The target was a DUF3126 domain-containing protein from Hyphomicrobiales.

Target sequence: MTSEELTKLTRFFQRTFENTSLAVKPRPRIADSAELYAGEEFLGIVTRIEDEGEVSYDLSMSILDFDLEED

Starting antibody Fv, with heavy (HC) and light (LC) chains each numbered sequentially: VH: QVQLVQSGAEVKKPGASVKLSCKASGFTFKRSIISWVRQAPGQGLEWMGEIIVYEGNTNYAQKFQGRVTITADTSTSTAYMELSSLRSEDTAVYYCARAPLPIDDDPLSGNYHPINSWGQGTLVTVSS VL: DIQMTQSPSSLSASVGDKVTITCHASQGIEDALAWYQQKPGKAPKPLIYAADTLESGVPSRFSGGGSGADYTLTISSLQPEDFATYYCQQYYGLRLTFGQGTKVEIK

Structure prediction before any mutation:
Amino acid sequence: MTSEELTKLTRFFQRTFENTSLAVKPRPRIADSAELYAGEEFLGIVTRIEDEGEVSYDLSMSILDFDLEED
Amino acid sequence: QVQLVQSGAEVKKPGASVKLSCKASGFTFKRSIISWVRQAPGQGLEWMGEIIVYEGNTNYAQKFQGRVTITADTSTSTAYMELSSLRSEDTAVYYCARAPLPIDDDPLSGNYHPINSWGQGTLVTVSS
Amino acid sequence: DIQMTQSPSSLSASVGDKVTITCHASQGIEDALAWYQQKPGKAPKPLIYAADTLESGVPSRFSGGGSGADYTLTISSLQPEDFATYYCQQYYGLRLTFGQGTKVEIK
């Protein structure tokens, strides 16, 4: 992904989730993949998908059992 | 505010052990890799090992294998490093450091993340 | 283990100078390389990860480059606060390793 794509994705997540701490960061070994963070917290993987000339992006978040605990 | 707050300075005799603590706050402790890195006076940084907090798995530098033990207590968000059979060459500042652990559907993908937060360091002096 | 070799071990420079530090890995590390700045008595400060991505709040005069086994840190116009020791670190292998450090001193 380009730095421009990462910036656009970051702005999309920030406005959609109303959270300015969200950032999409590059992954060094996977060009079509990036990471979504809230501050210093890893949230999930953003994958660039190109199908029949159309580009889309998937967000995958793994939610662990301990993430659901109220403390 | 991301913080790693380490225990205070230690003075030890050769042959003793030391156990240092590193209290984490401002991030999800279970989603972290905690490394221990030391720096002898006037020397460079030396990675000792790490714990992948969620899984409890450890990786140690070959030089320290058999002498170092890294543990984590998730109930207190605290990592520990114990170094045994201390020698004068073990006199150093010991840092704990955090990297995020991305957890996704492919456990081999995206597992390589740099240290992005450091504790203040703990001086351990080994002298007779 | 992957050995990391920095060059030079030390250098003297003036404010405003361009400074380049190199880091050589004993094998390819696929851009899994970070740079840290350390001042005396302080913990290391992250500067760059993924070979060329600046950490948040790092001035744009810092830049990273290279690929494969050979990487660089460049300071385009040295400032008084940049006099420090710089370390590269690979995080490609299971066992992380640091370069020996490069001390940047005032001339």

All structures and binding outcomes were computed predictions, not measurements.

## Mutant 1

Valine was put in place of HC Pro102, which rested on target Phe42, and arginine in place of HC Leu108, which had no stable contact. This binder was predicted to bind far more avidly than the starting design and became the running best.

HC Val102 touched target Glu35 as well as Phe42, although HC His113 stopped packing against Glu35. HC Arg108 met target Ile30 and formed a salt bridge with Asp32. Either the broader packing or the charge pair could explain the gain.

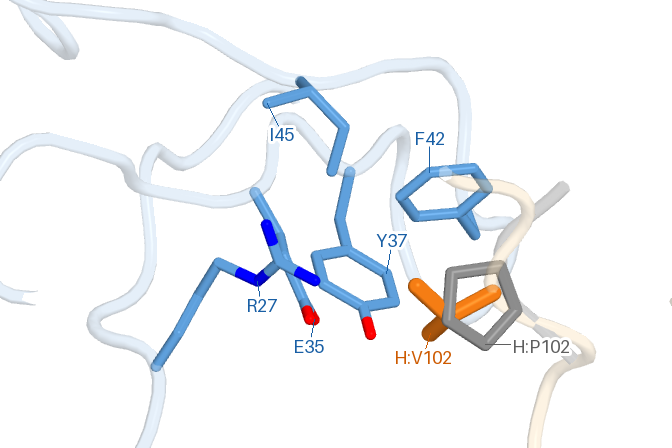
Valine (orange) in place of HC Pro102 (gray), with target Glu35, Tyr37 and Phe42 (blue). In every panel, a dashed line is a polar contact in that particular model; the description keeps to bonds found in a majority of the models.

## Mutant 2

Methionine replaced HC Tyr54, which lay against target Leu64 and Phe66, and tryptophan replaced HC Asp104, which paired with target Arg27 and touched Ile45. Arginine replaced HC Asn116, hydrogen-bonded to target Glu40, and glutamate replaced LC Tyr49, which covered target Lys25 and Pro26. The predicted effect on binding was detrimental.

HC Trp104 kept both neighbors without the salt bridge, LC Glu49 only grazed target Lys25, and HC Arg116 bonded to target Tyr37 but brought positive charge near Lys25. These costs probably outweighed the new contacts.

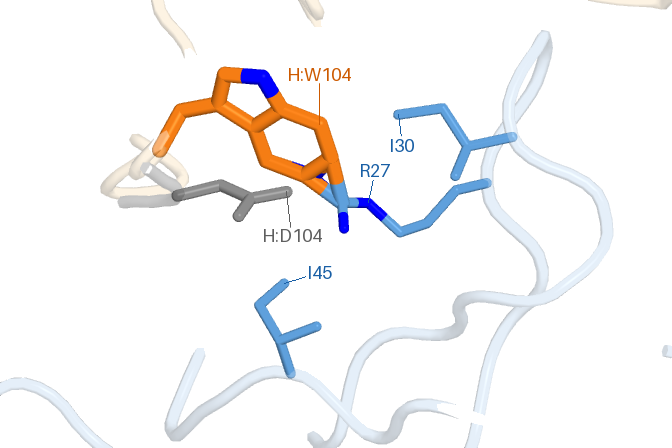
Tryptophan in place of HC Asp104, with target Arg27, Ile30 and Ile45.

## Mutant 3

Lysine went in place of HC Glu55 and asparagine in place of HC Pro114, neither of which had steadily touched the target. The pair left the modelled hold tighter and was carried forward.

Neither new residue made a lasting contact. A backbone hydrogen bond appeared between LC Glu30 and target Arg29, but contacts at the replaced positions did not explain the gain.

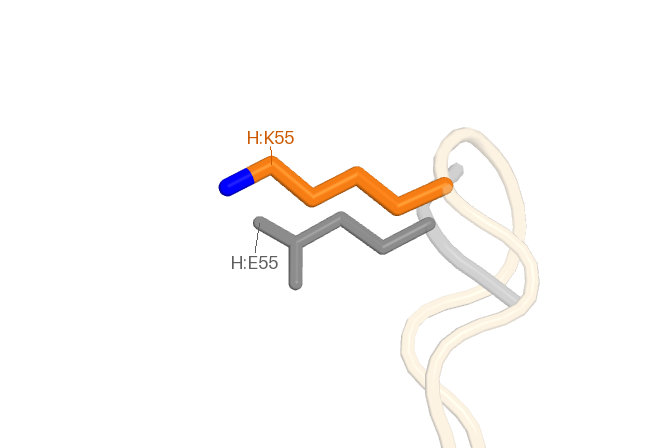
Lysine in place of HC Glu55, with no target residue near enough to draw.

## Mutant 4

Tyrosine replaced HC Arg98, which bonded to the target's Glu40 backbone and paired with Glu41, and threonine replaced HC Ser109, hydrogen-bonded to target Arg27. Glycine replaced HC Phe27 and proline replaced HC Gly110, which brushed target Glu41 and Arg29, respectively. In their presence, predicted binding appeared greatly diminished.

HC Thr109 and HC Pro110 added packing, while HC Tyr98 kept the backbone bond but lost the salt bridge. The missing charge may have mattered, as may altered loop flexibility from glycine and proline.

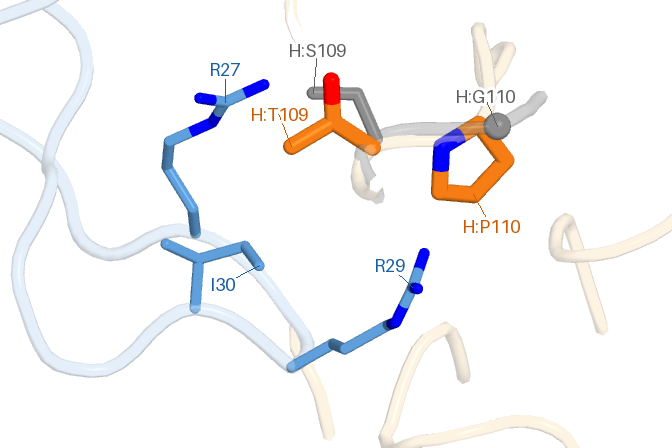
Threonine and proline in place of HC Ser109 and HC Gly110, with target Arg27, Arg29 and Ile30.

## Mutant 5

Leucine went in place of HC Lys30, which touched target Phe66 and paired with Glu69, and threonine in place of HC Asn116, the partner of target Glu40. This binder was expected to bind about as avidly as the running best and was not kept.

HC Leu30 retained only the target Phe66 contact, and HC Thr116 scarcely reached target Glu40. Both polar interactions therefore seemed dispensable.

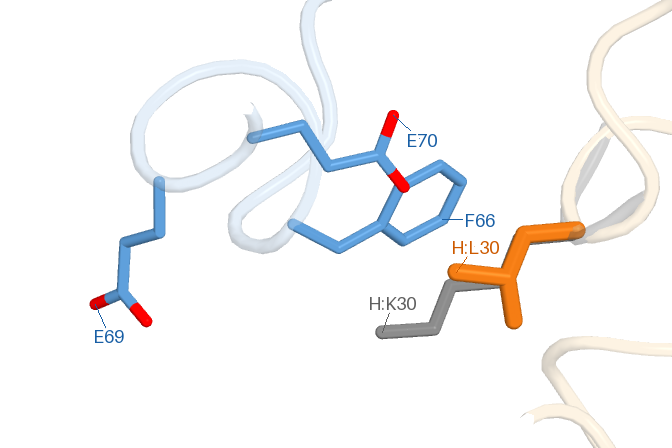
Leucine in place of HC Lys30, with target Phe66, Glu69 and Glu70.

## Mutant 6

Phenylalanine replaced HC Tyr54, beside target Leu64 and Phe66, and asparagine replaced HC Asp104, salt-bridged to target Arg27. The computed effect was strongly detrimental.

HC Phe54 packed as before, but HC Asn104 hardly touched target Arg27 or Ile45, and two LC contacts disappeared. Asparagine has nearly the shape of aspartate without its charge, so the broken salt bridge was the likelier cause, echoing mutant 2. Both mutants, however, also changed HC Tyr54.

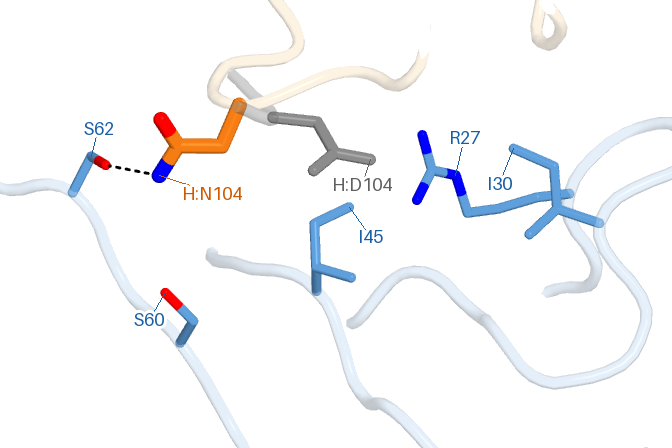
Asparagine in place of HC Asp104, with target Arg27 and Ile45.

## Mutant 7

Leucine again replaced HC Lys30, beside target Phe66 and Glu69, and threonine replaced HC Asn116, beside target Glu40. With them came tyrosine in place of HC Asp105, which had no stable contact, and alanine in place of LC Thr53, which rested on target Pro26. The predicted hold was tighter, and all four entered the running best.

HC Tyr105 merely brushed target Ser62, and LC Ala53 stayed on target Pro26. Elsewhere, HC Tyr112 gained hydrogen bonds to target Arg27 and Glu35. Since the first two replacements had been neutral together, the gain probably involved the others, acting indirectly.

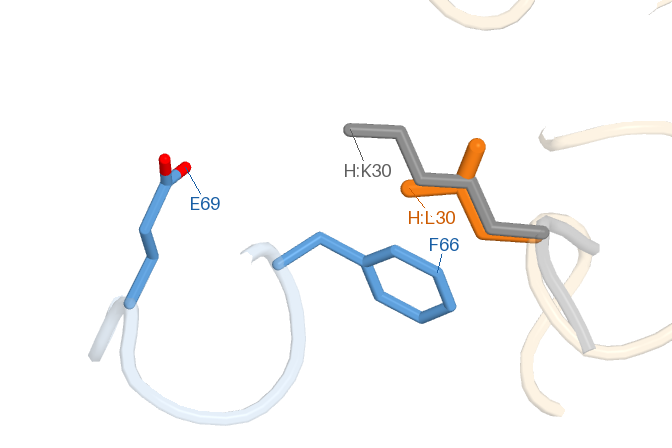
Leucine in place of HC Lys30, with target Phe66 and Glu69.

## Mutant 8

Threonine replaced HC Val102, which sat against target Glu35 and Phe42, and lysine replaced HC Arg108, which lay on target Ile30. With these present, modelled binding appeared much diminished.

HC Thr102 and HC Tyr112 lost their respective packing and hydrogen bond with target Glu35, while HC Lys108 only skimmed target Arg29. Preserving size at one position and charge at the other was apparently not enough.

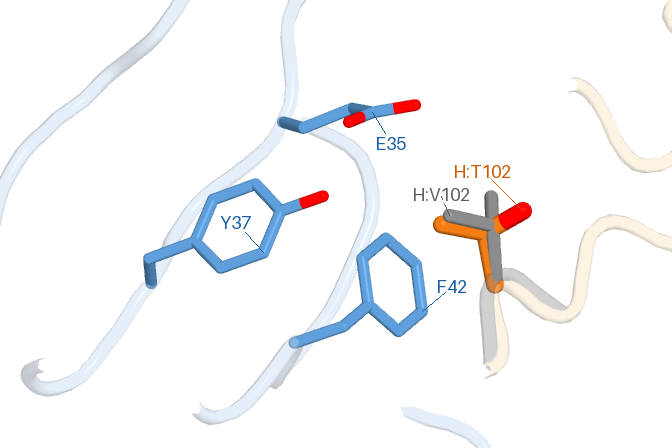
Threonine in place of HC Val102, with target Glu35, Tyr37 and Phe42.

## Mutant 9

Alanine went in place of HC Arg98, which held target Glu40 and Glu41, and asparagine in place of LC Tyr49, which covered target Lys25 and Pro26. This binder was predicted to bind far less avidly than the running best.

HC Ala98 made no steady contact, and LC Asn49 only grazed target Pro26. The shorter side chains presumably gave up more than new contacts elsewhere could repay.

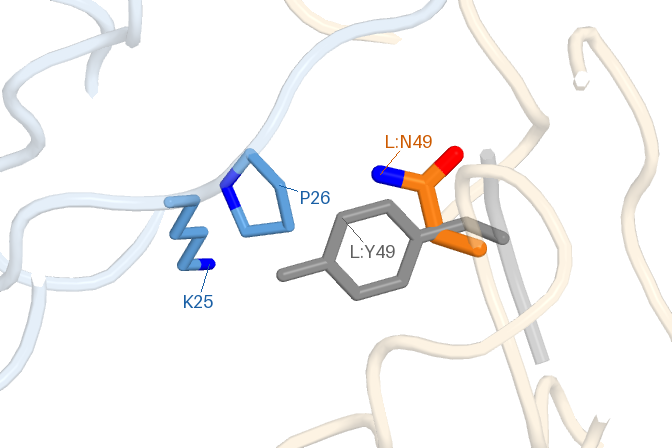
Asparagine in place of LC Tyr49, with target Lys25 and Pro26.

## Mutant 10

Arginine replaced HC Leu30, on target Phe66, and threonine returned in place of LC Ala53, on target Pro26. The predicted effect was about neutral, and neither was kept.

Both contacts persisted, and HC Arg30 added a salt bridge to target Glu69, which again seemed to matter little. The tolerated LC reversion suggested, without isolating it, that HC Tyr105 had helped mutant 7.

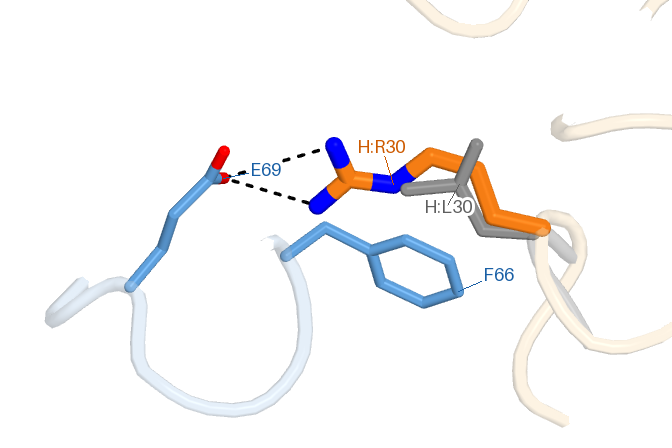
Arginine in place of HC Leu30, with target Phe66 and Glu69.

## Mutant 11

Asparagine replaced HC Thr28, which made two hydrogen bonds to target Glu41, and methionine replaced HC Ile103, which touched target Ser62 and Leu64. They left the computed hold looser than that of the running best.

HC Met103 kept both neighbors, but HC Asn28 retained only its backbone bond, and HC Tyr112 lost its bond to target Arg27. The missing bonds or methionine's greater flexibility could have been responsible.

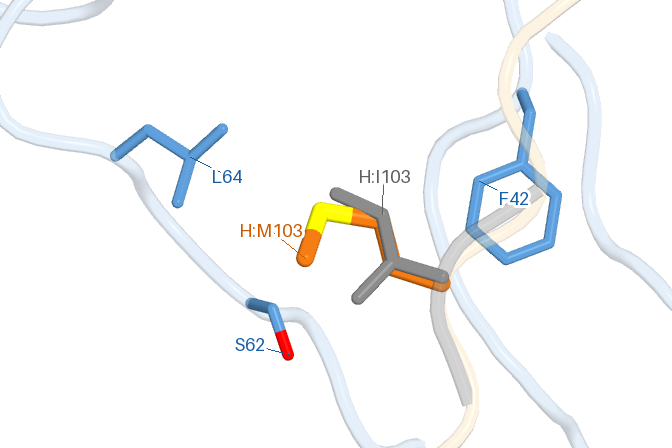
Methionine in place of HC Ile103, with target Phe42, Ser62 and Leu64.

## Mutant 12

Serine went in place of HC Arg31 and leucine in place of HC Tyr54. Both old residues lay against target Leu64 and Phe66, and the arginine also bonded to the target's Ser62 backbone and paired with Asp67. With these replacements, predicted binding appeared sharply diminished.

The binder could not be placed reliably, so its new contacts were unknown. Removing two large side chains from one hydrophobic patch plausibly undermined it.

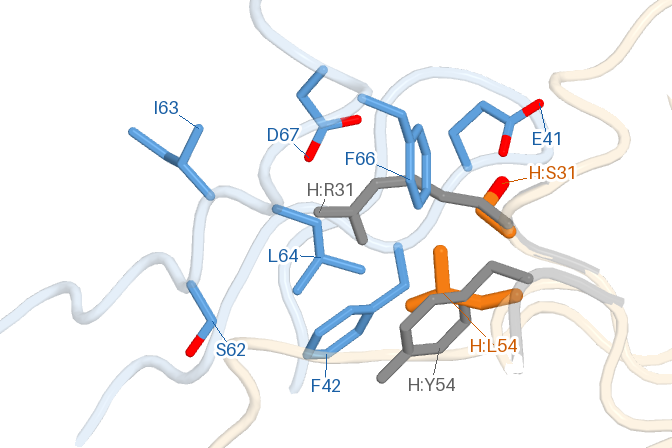
Serine and leucine in place of HC Arg31 and HC Tyr54, laid onto the earlier pose, with target Leu64, Phe66 and Asp67.

## Mutant 13

Leucine replaced three residues: HC Pro100, on target Tyr37; HC Ile103, on target Ser62 and Leu64; and HC Tyr112, bonded to target Arg27 and Glu35. Isoleucine replaced HC Ser117, which skimmed target Glu40. This binder was expected to bind far less avidly than the running best.

No trustworthy arrangement of the complex emerged. Leucine cannot supply tyrosine's side-chain hydrogen bonds or proline's rigidity, but no single replacement could be blamed.

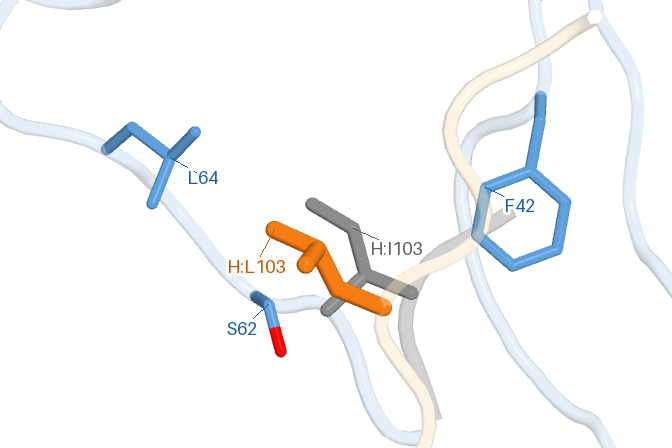
Leucine in place of HC Ile103, with target Phe42, Ser62 and Leu64.

## Mutant 14

Glutamine replaced both HC Arg31 and HC Ile103, which shared target Ser62 and Leu64. Valine replaced HC Ser109, which had a backbone hydrogen bond with target Arg29, and aspartate replaced HC Ser117, near target Glu40. The modelled effect was severely detrimental.

The binder's position was again uncertain. Weaker packing around target Leu64 and an acid placed near target Glu40 were possible causes.

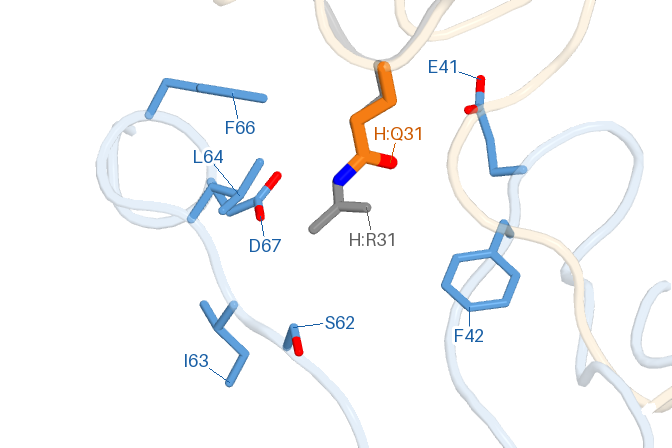
Glutamine in place of HC Arg31, laid onto the earlier pose, with target Ser62, Leu64, Phe66 and Asp67.

## Mutant 15

Serine replaced HC Arg108, on target Ile30, and alanine replaced HC Ser109, bonded to target Arg29. Isoleucine replaced HC Thr116 and tryptophan replaced LC Tyr91, which brushed target Glu40 and Pro28, respectively. Together they left the predicted hold far looser.

HC Ile116 and LC Trp91 packed more closely, but HC Ser108 and HC Ala109 scarcely reached the target, and HC Tyr112 lost its bond to target Arg27. As in mutant 8, a weaker grip around target Ile30 may have contributed.

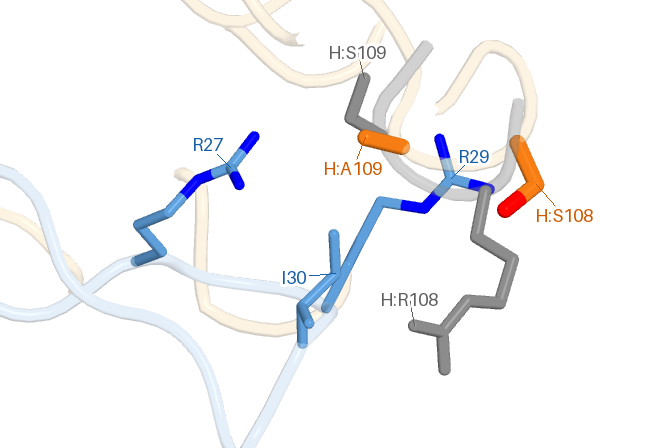
Serine and alanine in place of HC Arg108 and HC Ser109, with target Arg27, Arg29 and Ile30.

## Mutant 16

Tyrosine went in place of HC Asn111, which grazed target Arg29, and serine in place of LC Ala53, on target Pro26. In their presence, computed binding appeared essentially unaffected, and the running best stood.

Both new residues touched those neighbors only lightly, suggesting peripheral, tolerant positions.

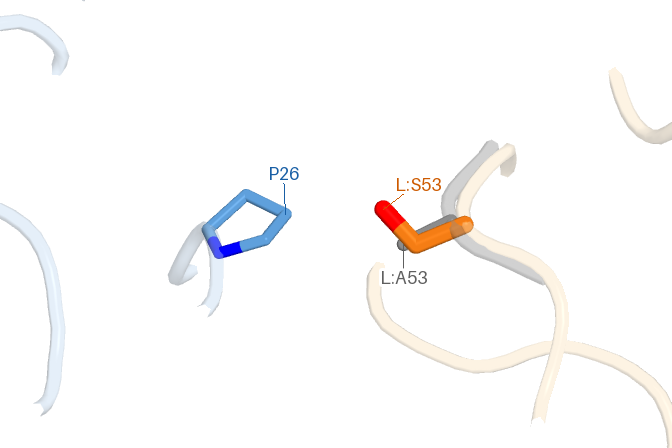
Serine in place of LC Ala53, with target Pro26.

## The final design and the target's preferences

Mutant 7 was the overall best, with a confidently modelled interface and far better predicted binding than the start. It carried HC Leu30, Lys55, Val102, Tyr105, Arg108, Asn114 and Thr116, plus LC Ala53.

Final sequence: VH: QVQLVQSGAEVKKPGASVKLSCKASGFTFLRSIISWVRQAPGQGLEWMGEIIVYKGNTNYAQKFQGRVTITADTSTSTAYMELSSLRSEDTAVYYCARAPLVIDYDPRSGNYHNITSWGQGTLVTVSS VL: DIQMTQSPSSLSASVGDKVTITCHASQGIEDALAWYQQKPGKAPKPLIYAADALESGVPSRFSGGGSGADYTLTISSLQPEDFATYYCQQYYGLRLTFGQGTKVEIK

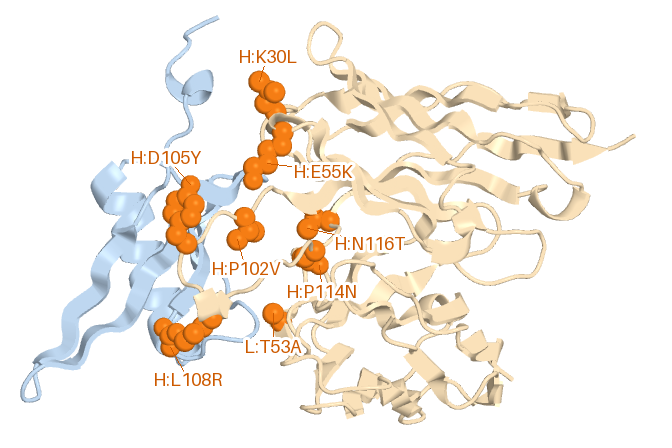
The final complex, with the target pale blue, the binder pale orange and side chains that differ from the start as orange spheres.

Replacements always came in groups, so preferences at single positions remained inferences. The predictions favored complementary charges at three sites: HC Asp104 for target Arg27, HC Arg98 for target Glu41, and HC Arg31 for target Asp67. They favored covering target Leu64 and Phe66 with bulky HC Arg31 and HC Tyr54, helped by nonpolar HC Ile103, and setting compact, nonpolar HC Val102 against target Phe42. Along target Lys25 to Ile30, they favored aromatic LC Tyr49, long HC Arg108, and hydrogen-bonding HC Ser109 and HC Tyr112.

HC positions 30 and 111 and LC position 53 tolerated variation. The changes to avoid, by these predictions, were neutralizing the three charge pairs, shortening the main packing side chains, and trading established hydrogen bonds for extra bulk.